Client: The target is a T9SS type A sorting domain-containing protein from a Bacteroidota bacterium: MVKIYPNPTHQNLTIEGDNLKTIRITDLLGREVFRKELQPKMSRQQIELPVLHSGVYLYTIHTINDTKSGKLLIE

The starting binder is a nanobody, numbered sequentially along its chain: QVQLQESGGGLVQPGGSLRLSCAASGTDFGLNLVGWYRQAPGKERELVASILGAEYIYYAESVEGRFTISRDNVKNTLYLQMNSLKPEDTAMYYCRDGITQSWGQGTQVTVSS

Computed backbone of the complex, before any changes:
């Protein structure tokens, strides 16, 4: 089970889950605005996003077994 | 394995209408950024419209007011209603899945008198 918070966020994001490999963030134009390799042995990781325009984005988190996605609101 | 299949293209006169469909398997459109793109001969693919969730919709300026993107989560199908078609809308239309960045095979839309 993958959790991502806070949502909405300004730049700080915490990702919880097992076997985390990557996170991608995509804007509504389909452009990847952020990608980071995660540390699979850490079940909770904090990341700092670049400064992004306020709005809705798609996050995509890959694990060893799964892909989880959803809406990320940037304020 | 994601598979995307577009349909609904054809030949129409200027001012006509078409409705494109994109049926998906291996991905869930309801948790995804999905969109319609088009490519005219000799041009790069361009985004026409996208939808994320139920309520976050984008339209290219050239189609706003004429095209409507929608989806049916039960059928896992993306739609593009195209009204008031112009010759400039002639292109191969593709749907795209934002999670896997997969493309369908495309459906041809031709607008000519």
């Amino acid at each position: 089970m993958v959790k991502i918070y806070p949502n909405p966020t300004h730049q700080n994001l915490t990702i919880e889950g097992d076997n985390l490999k990557t996170i991608r963030i995509t804007d509504l134009l389909g452009r990847e605005v952020f990608r980071k390799e995660l540390q699979p042995k850490m079940s909770r990781q904090q990341i700092e996003l670049p400064v992004l325009h306020s709005g809705v984005y798609l996050y995509t988190i890959h694990t060893i077994n799964d892909t989880k996605s959803g809406k990320l609101l940037i304020e | 394995q994601v598979q995307l299949q577009e349909s609904g293209g054809g030949l129409v006169q200027p001012g006509g209408s078409l409705r494109l469909s994109c049926a998906a398997s291996g991905t869930d459109f309801g948790l995804n950024l999905v969109g319609w793109y088009r490519q005219a001969p000799g041009k790069e693919r361009e985004l026409v419209a996208s939808i994320l969730g139920a309520e976050y919709i984008y339209y290219a300026e050239s189609v706003e007011g004429r095209f409507t993107i929608s989806r049916d989560n039960v059928k896992n199908t993306l739609y593009l209603q195209m009204n008031s078609l112009k010759p400039e809308d002639t292109a191969m239309y593709y749907c795209r899945d934002g999670i896997t960045q997969s493309w369908g095979q495309g459906t041809q839309v031709t607008v000519s008198s």

Where does it sit?

Consultant: On target strands carrying Arg24, Thr26, Val56 to Leu58 and Ser69 to Lys71, and on the loop around Leu28 and Leu29. All structures and outcomes here are computer predictions, not measurements. Each variant is compared with the parent sequence, the best design up to that point.

Client: What happens with L31Y in CDR1 and Y56G in CDR2 together?

Consultant: Predicted binding is far weaker, with no reliable pose. In the parent, binder Leu31 makes a backbone hydrogen bond to target Ser69, and binder Tyr56 rests on target Leu28, Val56 and Lys71. Losing that ring could be costly, but the two mutations cannot be separated.

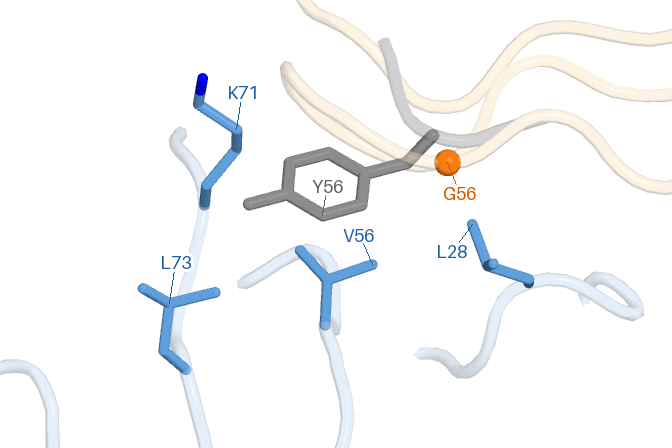
Y56G, overlaid on the parent's pose near target Leu28, Val56 and Lys71, with the old side chain gray, the new residue orange and the target blue. Dashes in these pictures mark polar contacts in a single prediction; the discussion ignores those that don't recur across predictions.

Client: And L31F alone?

Consultant: Predicted binding is essentially unchanged. Binder Phe31 keeps the backbone bond to target Ser69 and adds contact with target Lys71, to no evident benefit. The parent stays.

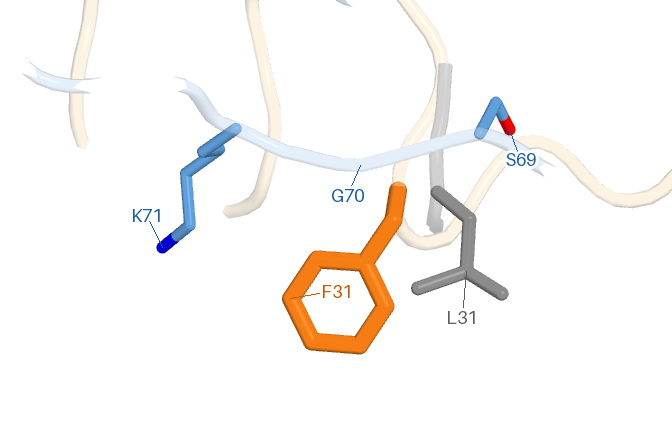
L31F beside target Ser69, Gly70 and Lys71.

Client: What about N32M, also in CDR1?

Consultant: It is computed to be favorable and becomes the parent. Binder Asn32 only grazes target Leu58, whereas methionine lies against Leu58 and Gly70. Binder Leu33 also gains target Thr26. The added nonpolar packing presumably outweighs losing Leu31's hydrogen bond and Tyr56's contact with target Leu28.

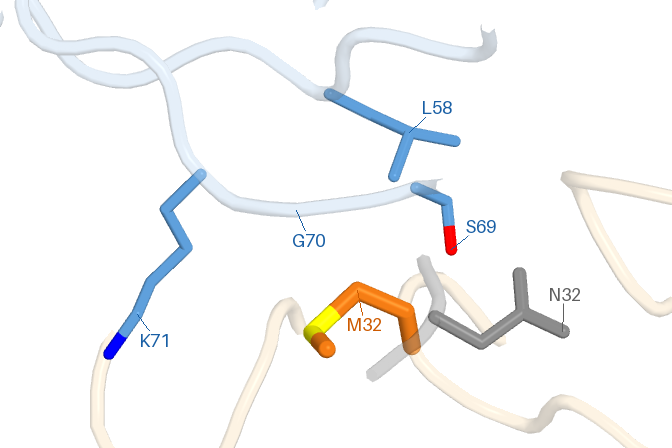
N32M with target Leu58, Ser69, Gly70 and Lys71.

Client: How does L52F in CDR2 fare?

Consultant: It is a much poorer predicted binder. Binder Leu52 nestles among target Val56, Tyr57, Leu58 and Lys71, while phenylalanine yields no dependable pose. A rigid ring may not fit there.

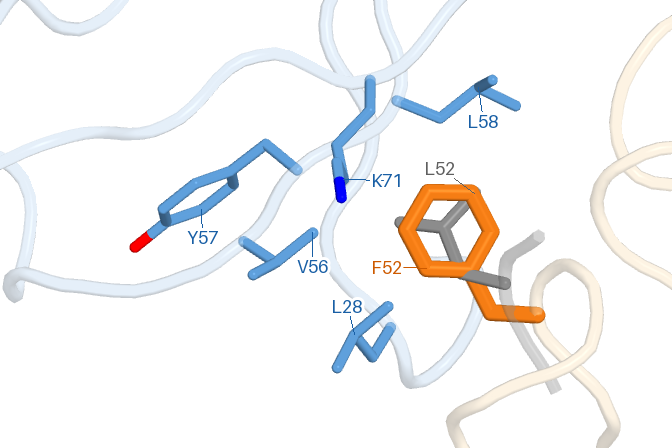
L52F among target Val56, Tyr57, Leu58 and Lys71.

Client: And L52Y?

Consultant: It also underperforms badly in silico. No convincing pose emerges, so Leu52's contacts have no clear replacement. Adding a hydroxyl to the ring offers no rescue.

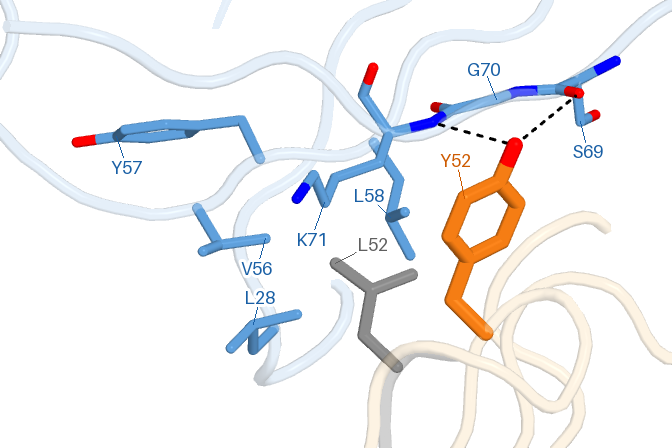
L52Y near target Val56, Tyr57, Leu58 and Lys71.

Client: What do I99V and Q101E do together in CDR3?

Consultant: The variant is predicted to bind more tightly, and both mutations are kept. Like isoleucine, binder Val99 hydrogen-bonds through its backbone to target Arg24 and touches target Leu58 and Ser69. Binder Gln101 hardly reaches Arg24, but glutamate packs against it and forms a salt bridge. That plausibly offsets the nearby negative charge of target Glu32 and a lost bridge from binder Glu55 to target Lys71, though neither mutation is tested alone.

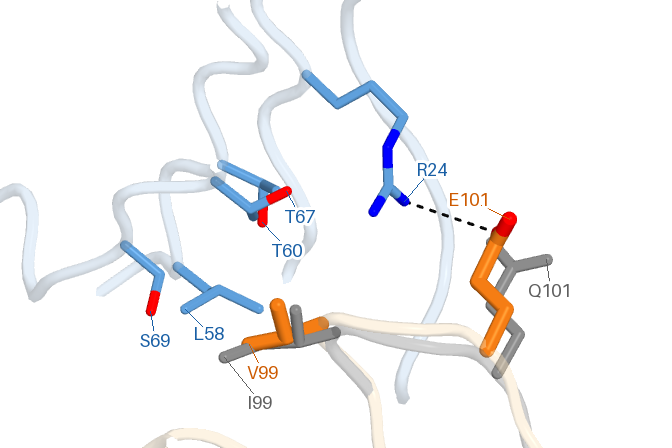
I99V and Q101E with target Arg24, Leu58 and Ser69.

Client: Suppose M32N is combined with L52F?

Consultant: That is computed to be strongly unfavorable. Binder Asn32 gives up methionine's packing on target Leu58, Gly70 and, in this parent, Lys71. Binder Phe52 gains target Leu28 but loses Tyr57, and binder Tyr56 leaves target Lys71. Earlier variants suggest both mutations contribute.

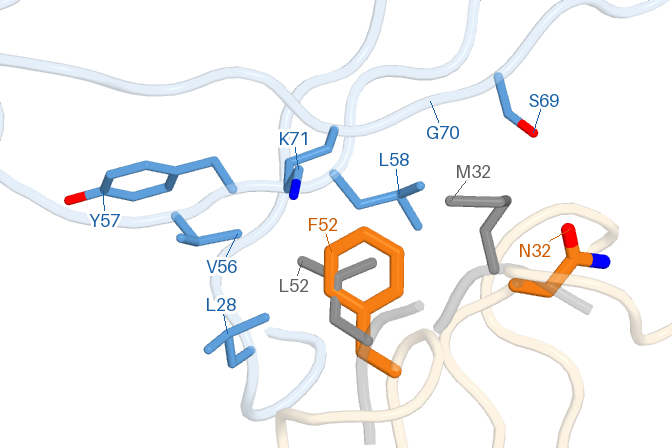
M32N and L52F near target Leu28, Tyr57, Leu58, Gly70 and Lys71.

Client: What about L52Y on the current parent?

Consultant: Predicted binding is again far weaker. There is a pose this time, in which binder Tyr52 reaches target Leu28 but loses Tyr57 and Lys71. Binder Leu33, Tyr56 and Tyr58 each lose a contact too, suggesting that the ring displaces the interface. New polar contacts from CDR3 do not compensate.

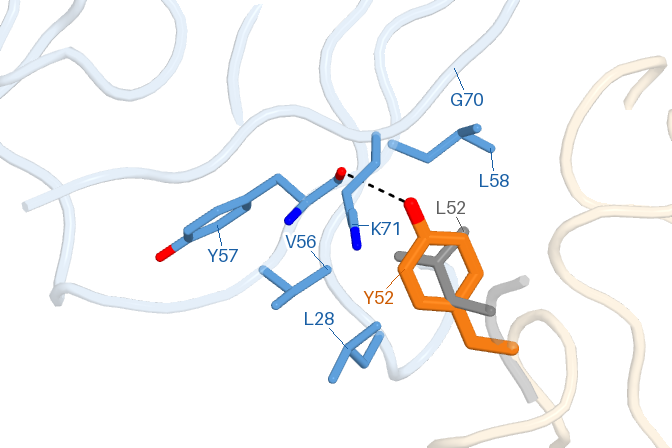
L52Y on this parent, with target Leu28, Val56, Tyr57, Leu58 and Lys71.

Client: And L52M?

Consultant: It performs about as well as the parent in silico. Binder Met52 retains all of leucine's contacts and adds target Leu28, probably because a flexible nonpolar chain can adapt to the space. Leucine stays.

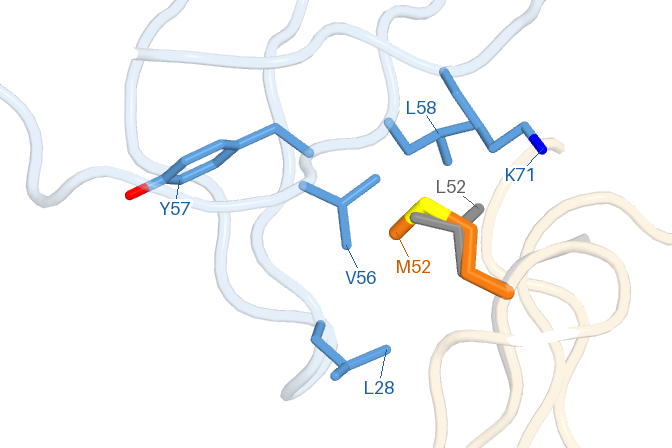
L52M among target Leu28, Val56, Tyr57, Leu58 and Lys71.

Client: What does S50N in CDR2 do?

Consultant: It gives a better predicted binder, which becomes the parent. Binder Ser50 and Asn50 both hydrogen-bond to the backbone of target Leu28, so the contacts do not explain the gain. The amide might offer better geometry.

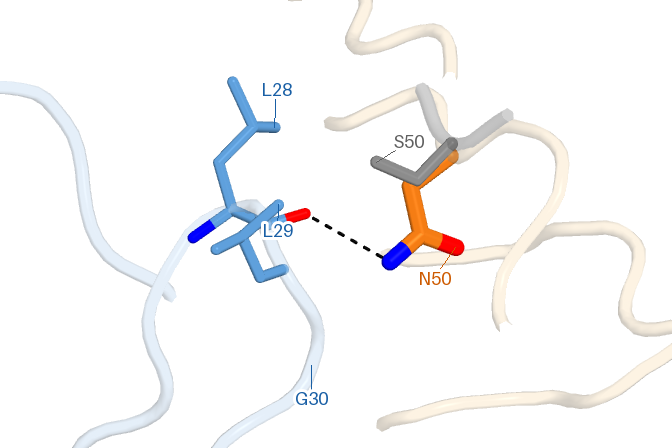
S50N beside target Leu28, Leu29 and Gly30.

Client: How about L52P?

Consultant: It is predicted to bind much more weakly, and no trustworthy pose is found. Proline lacks leucine's reach toward target Val56 and Leu58 and constrains the backbone, either of which could upset CDR2.

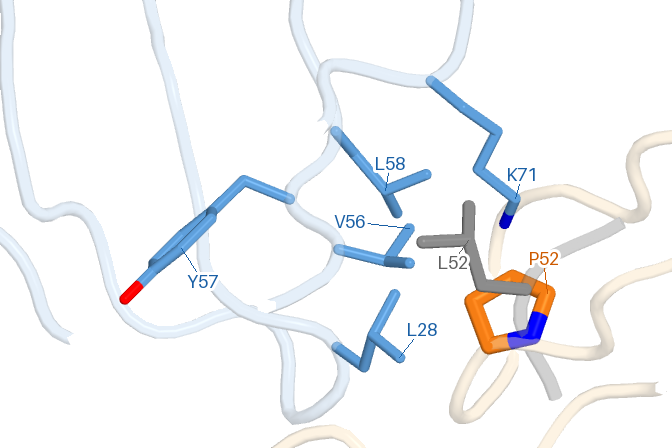
L52P near target Val56, Tyr57, Leu58 and Lys71.

Client: And V99Q?

Consultant: This variant underperforms in silico. Binder Gln99 keeps the backbone bond to target Arg24, touches target Thr67 and hydrogen-bonds to Ser69, but leaves Leu58. Nonpolar contact with that leucine seems worth more than the extra hydrogen bond.

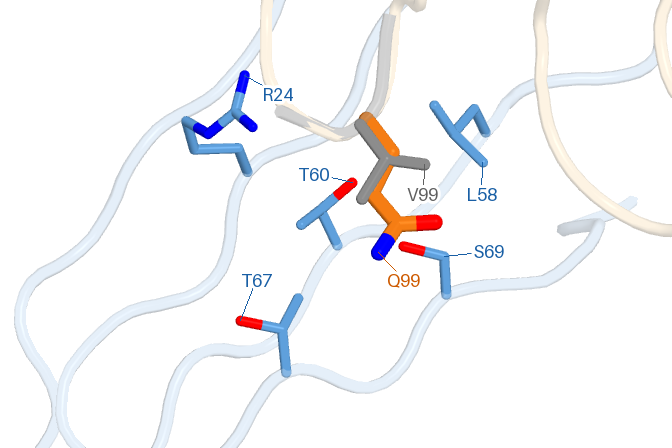
V99Q with target Arg24, Leu58, Thr67 and Ser69.

Client: What happens with Y58W in CDR2?

Consultant: Predicted binding hardly changes. Binder Trp58 covers target Leu28 and Leu29 just as tyrosine does, so the larger ring finds no new partner and is not kept.

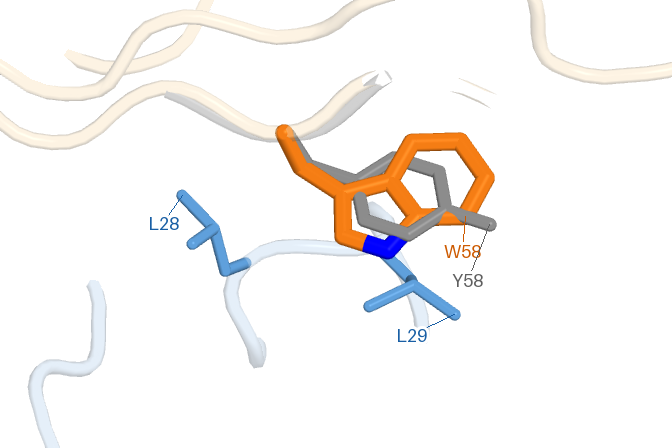
Y58W beside target Leu28 and Leu29.

Client: What about V99H?

Consultant: It is computed to be highly unfavorable. Like glutamine, binder His99 trades target Leu58 for Thr67 and a hydrogen bond to Ser69. It also loses the backbone bond to target Arg24, and binder Met32 slips off target Gly70, which may explain the larger penalty.

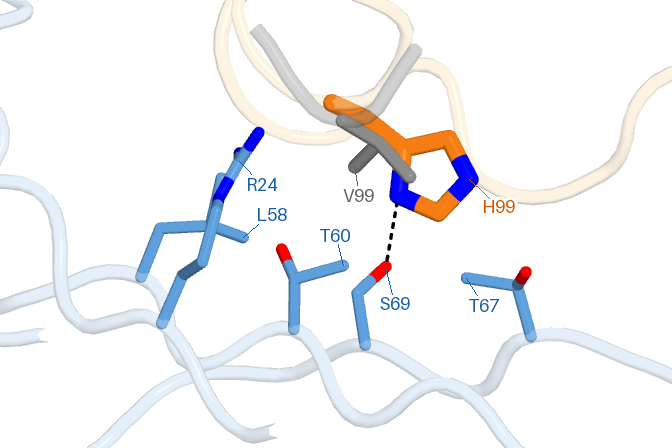
V99H with target Arg24, Leu58, Thr67 and Ser69.

Client: And N50F?

Consultant: Predicted binding is much weaker, without a credible pose. Phenylalanine's side chain cannot make binder Asn50's hydrogen bond to the target Leu28 backbone, and its bulk may crowd that loop.

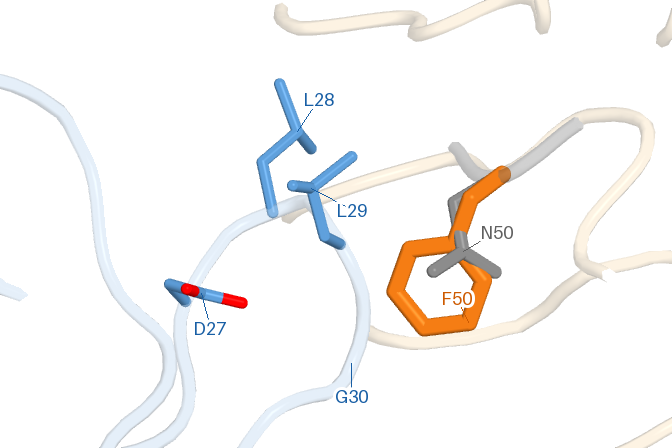
N50F overlaid on the parent's pose, near target Asp27, Leu28, Leu29 and Gly30.

Client: How does Y58V compare?

Consultant: It is computed to be roughly neutral. Binder Val58 still touches target Leu28 and Leu29, and binder Leu52 picks up Leu28 as well. A ring appears unnecessary here, but the parent keeps its tyrosine.

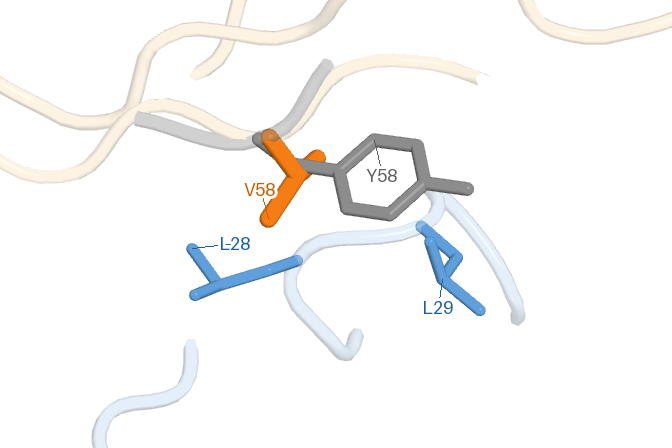
Y58V beside target Leu28 and Leu29.

Client: What about G98K with V99Q in CDR3?

Consultant: The pair makes a far poorer predicted binder. Binder Gly98 only brushes target Arg24 and Leu58, while lysine lies against target Gly30 and hydrogen-bonds to its backbone. Binder Gln99 loses both Arg24 and Leu58, and Glu101 stops packing on Arg24. V99Q alone costs less, so lysine probably adds harm by shifting CDR3.

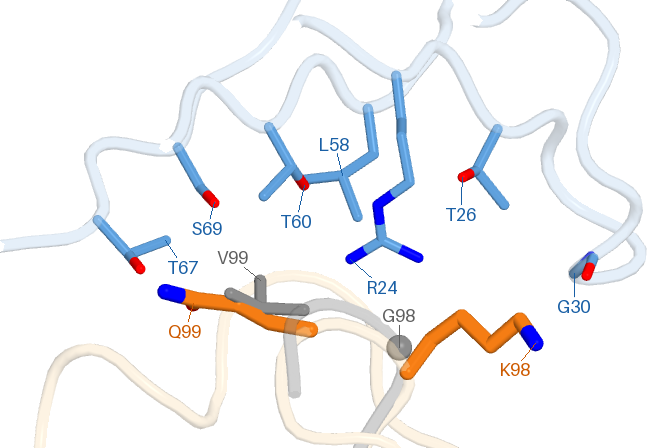
G98K and V99Q with target Arg24, Gly30, Leu58 and Ser69.

Client: And L52W?

Consultant: It underperforms by a wide margin in silico. Binder Trp52 touches target Leu28 and Leu58 but abandons Val56, Tyr57 and Lys71. Binder Met32 loses target Leu58 and Gly70, and binder Tyr56 loses Lys71, as though the big ring pushes its neighbors away.

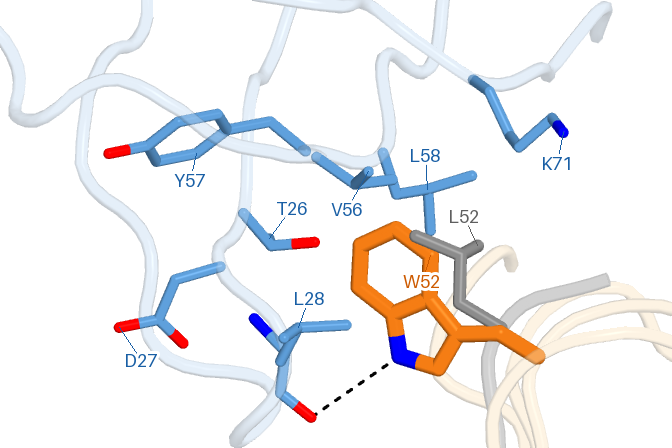
L52W near target Leu28, Val56, Tyr57, Leu58 and Lys71.

Client: What do N50L and G98L do together?

Consultant: The variant is predicted to bind far more weakly and has no reliable pose. Binder Leu50 cannot make asparagine's hydrogen bond to target Leu28, and Leu98 adds bulk where glycine sits near target Arg24 and Leu58. Either could be responsible.

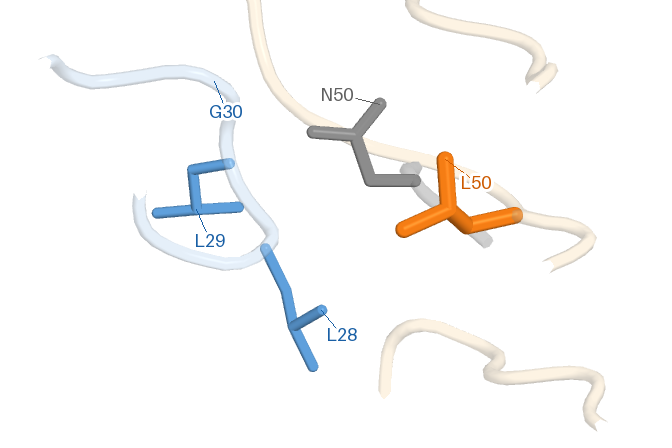
N50L beside target Leu28, Leu29 and Gly30.

Client: Which design comes out best overall?

Consultant: The one carrying N32M, S50N, I99V and Q101E. Its predicted binding is far stronger than the starting design's, and its interface is modelled with confidence.

Its sequence is: QVQLQESGGGLVQPGGSLRLSCAASGTDFGLMLVGWYRQAPGKERELVANILGAEYIYYAESVEGRFTISRDNVKNTLYLQMNSLKPEDTAMYYCRDGVTESWGQGTQVTVSS

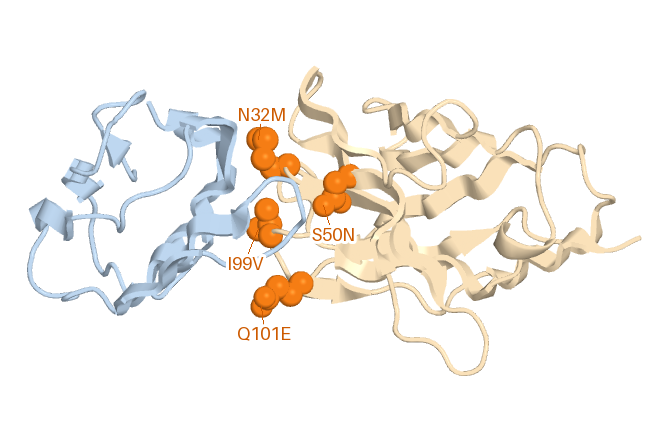
The final complex, with the target pale blue, the binder pale orange and the mutated side chains as orange spheres.

Client: So what does this target want from a binder?

Consultant: The predictions favor nonpolar, non-aromatic packing around target Leu58: methionine at binder position 32, leucine or methionine at 52, and valine or isoleucine at 99. Binder Leu33 and Tyr56 flank that patch, though neither is varied alone. Target Leu28 and Leu29 accept tyrosine, tryptophan or valine at binder position 58, with framework Leu47 also touching Leu29.

They also favor a small hydrogen-bonding side chain at binder position 50, preferably asparagine, for the target Leu28 backbone. Target Arg24 pairs with the backbone of binder residue 99 and with Glu101, whose benefit is seen only alongside I99V.

On the same predictions, avoid aromatics or proline at binder position 52, glutamine or histidine at 99, and bulky nonpolar residues at 50. Glycine is the safer choice at 98, although its replacements appear only in double mutants.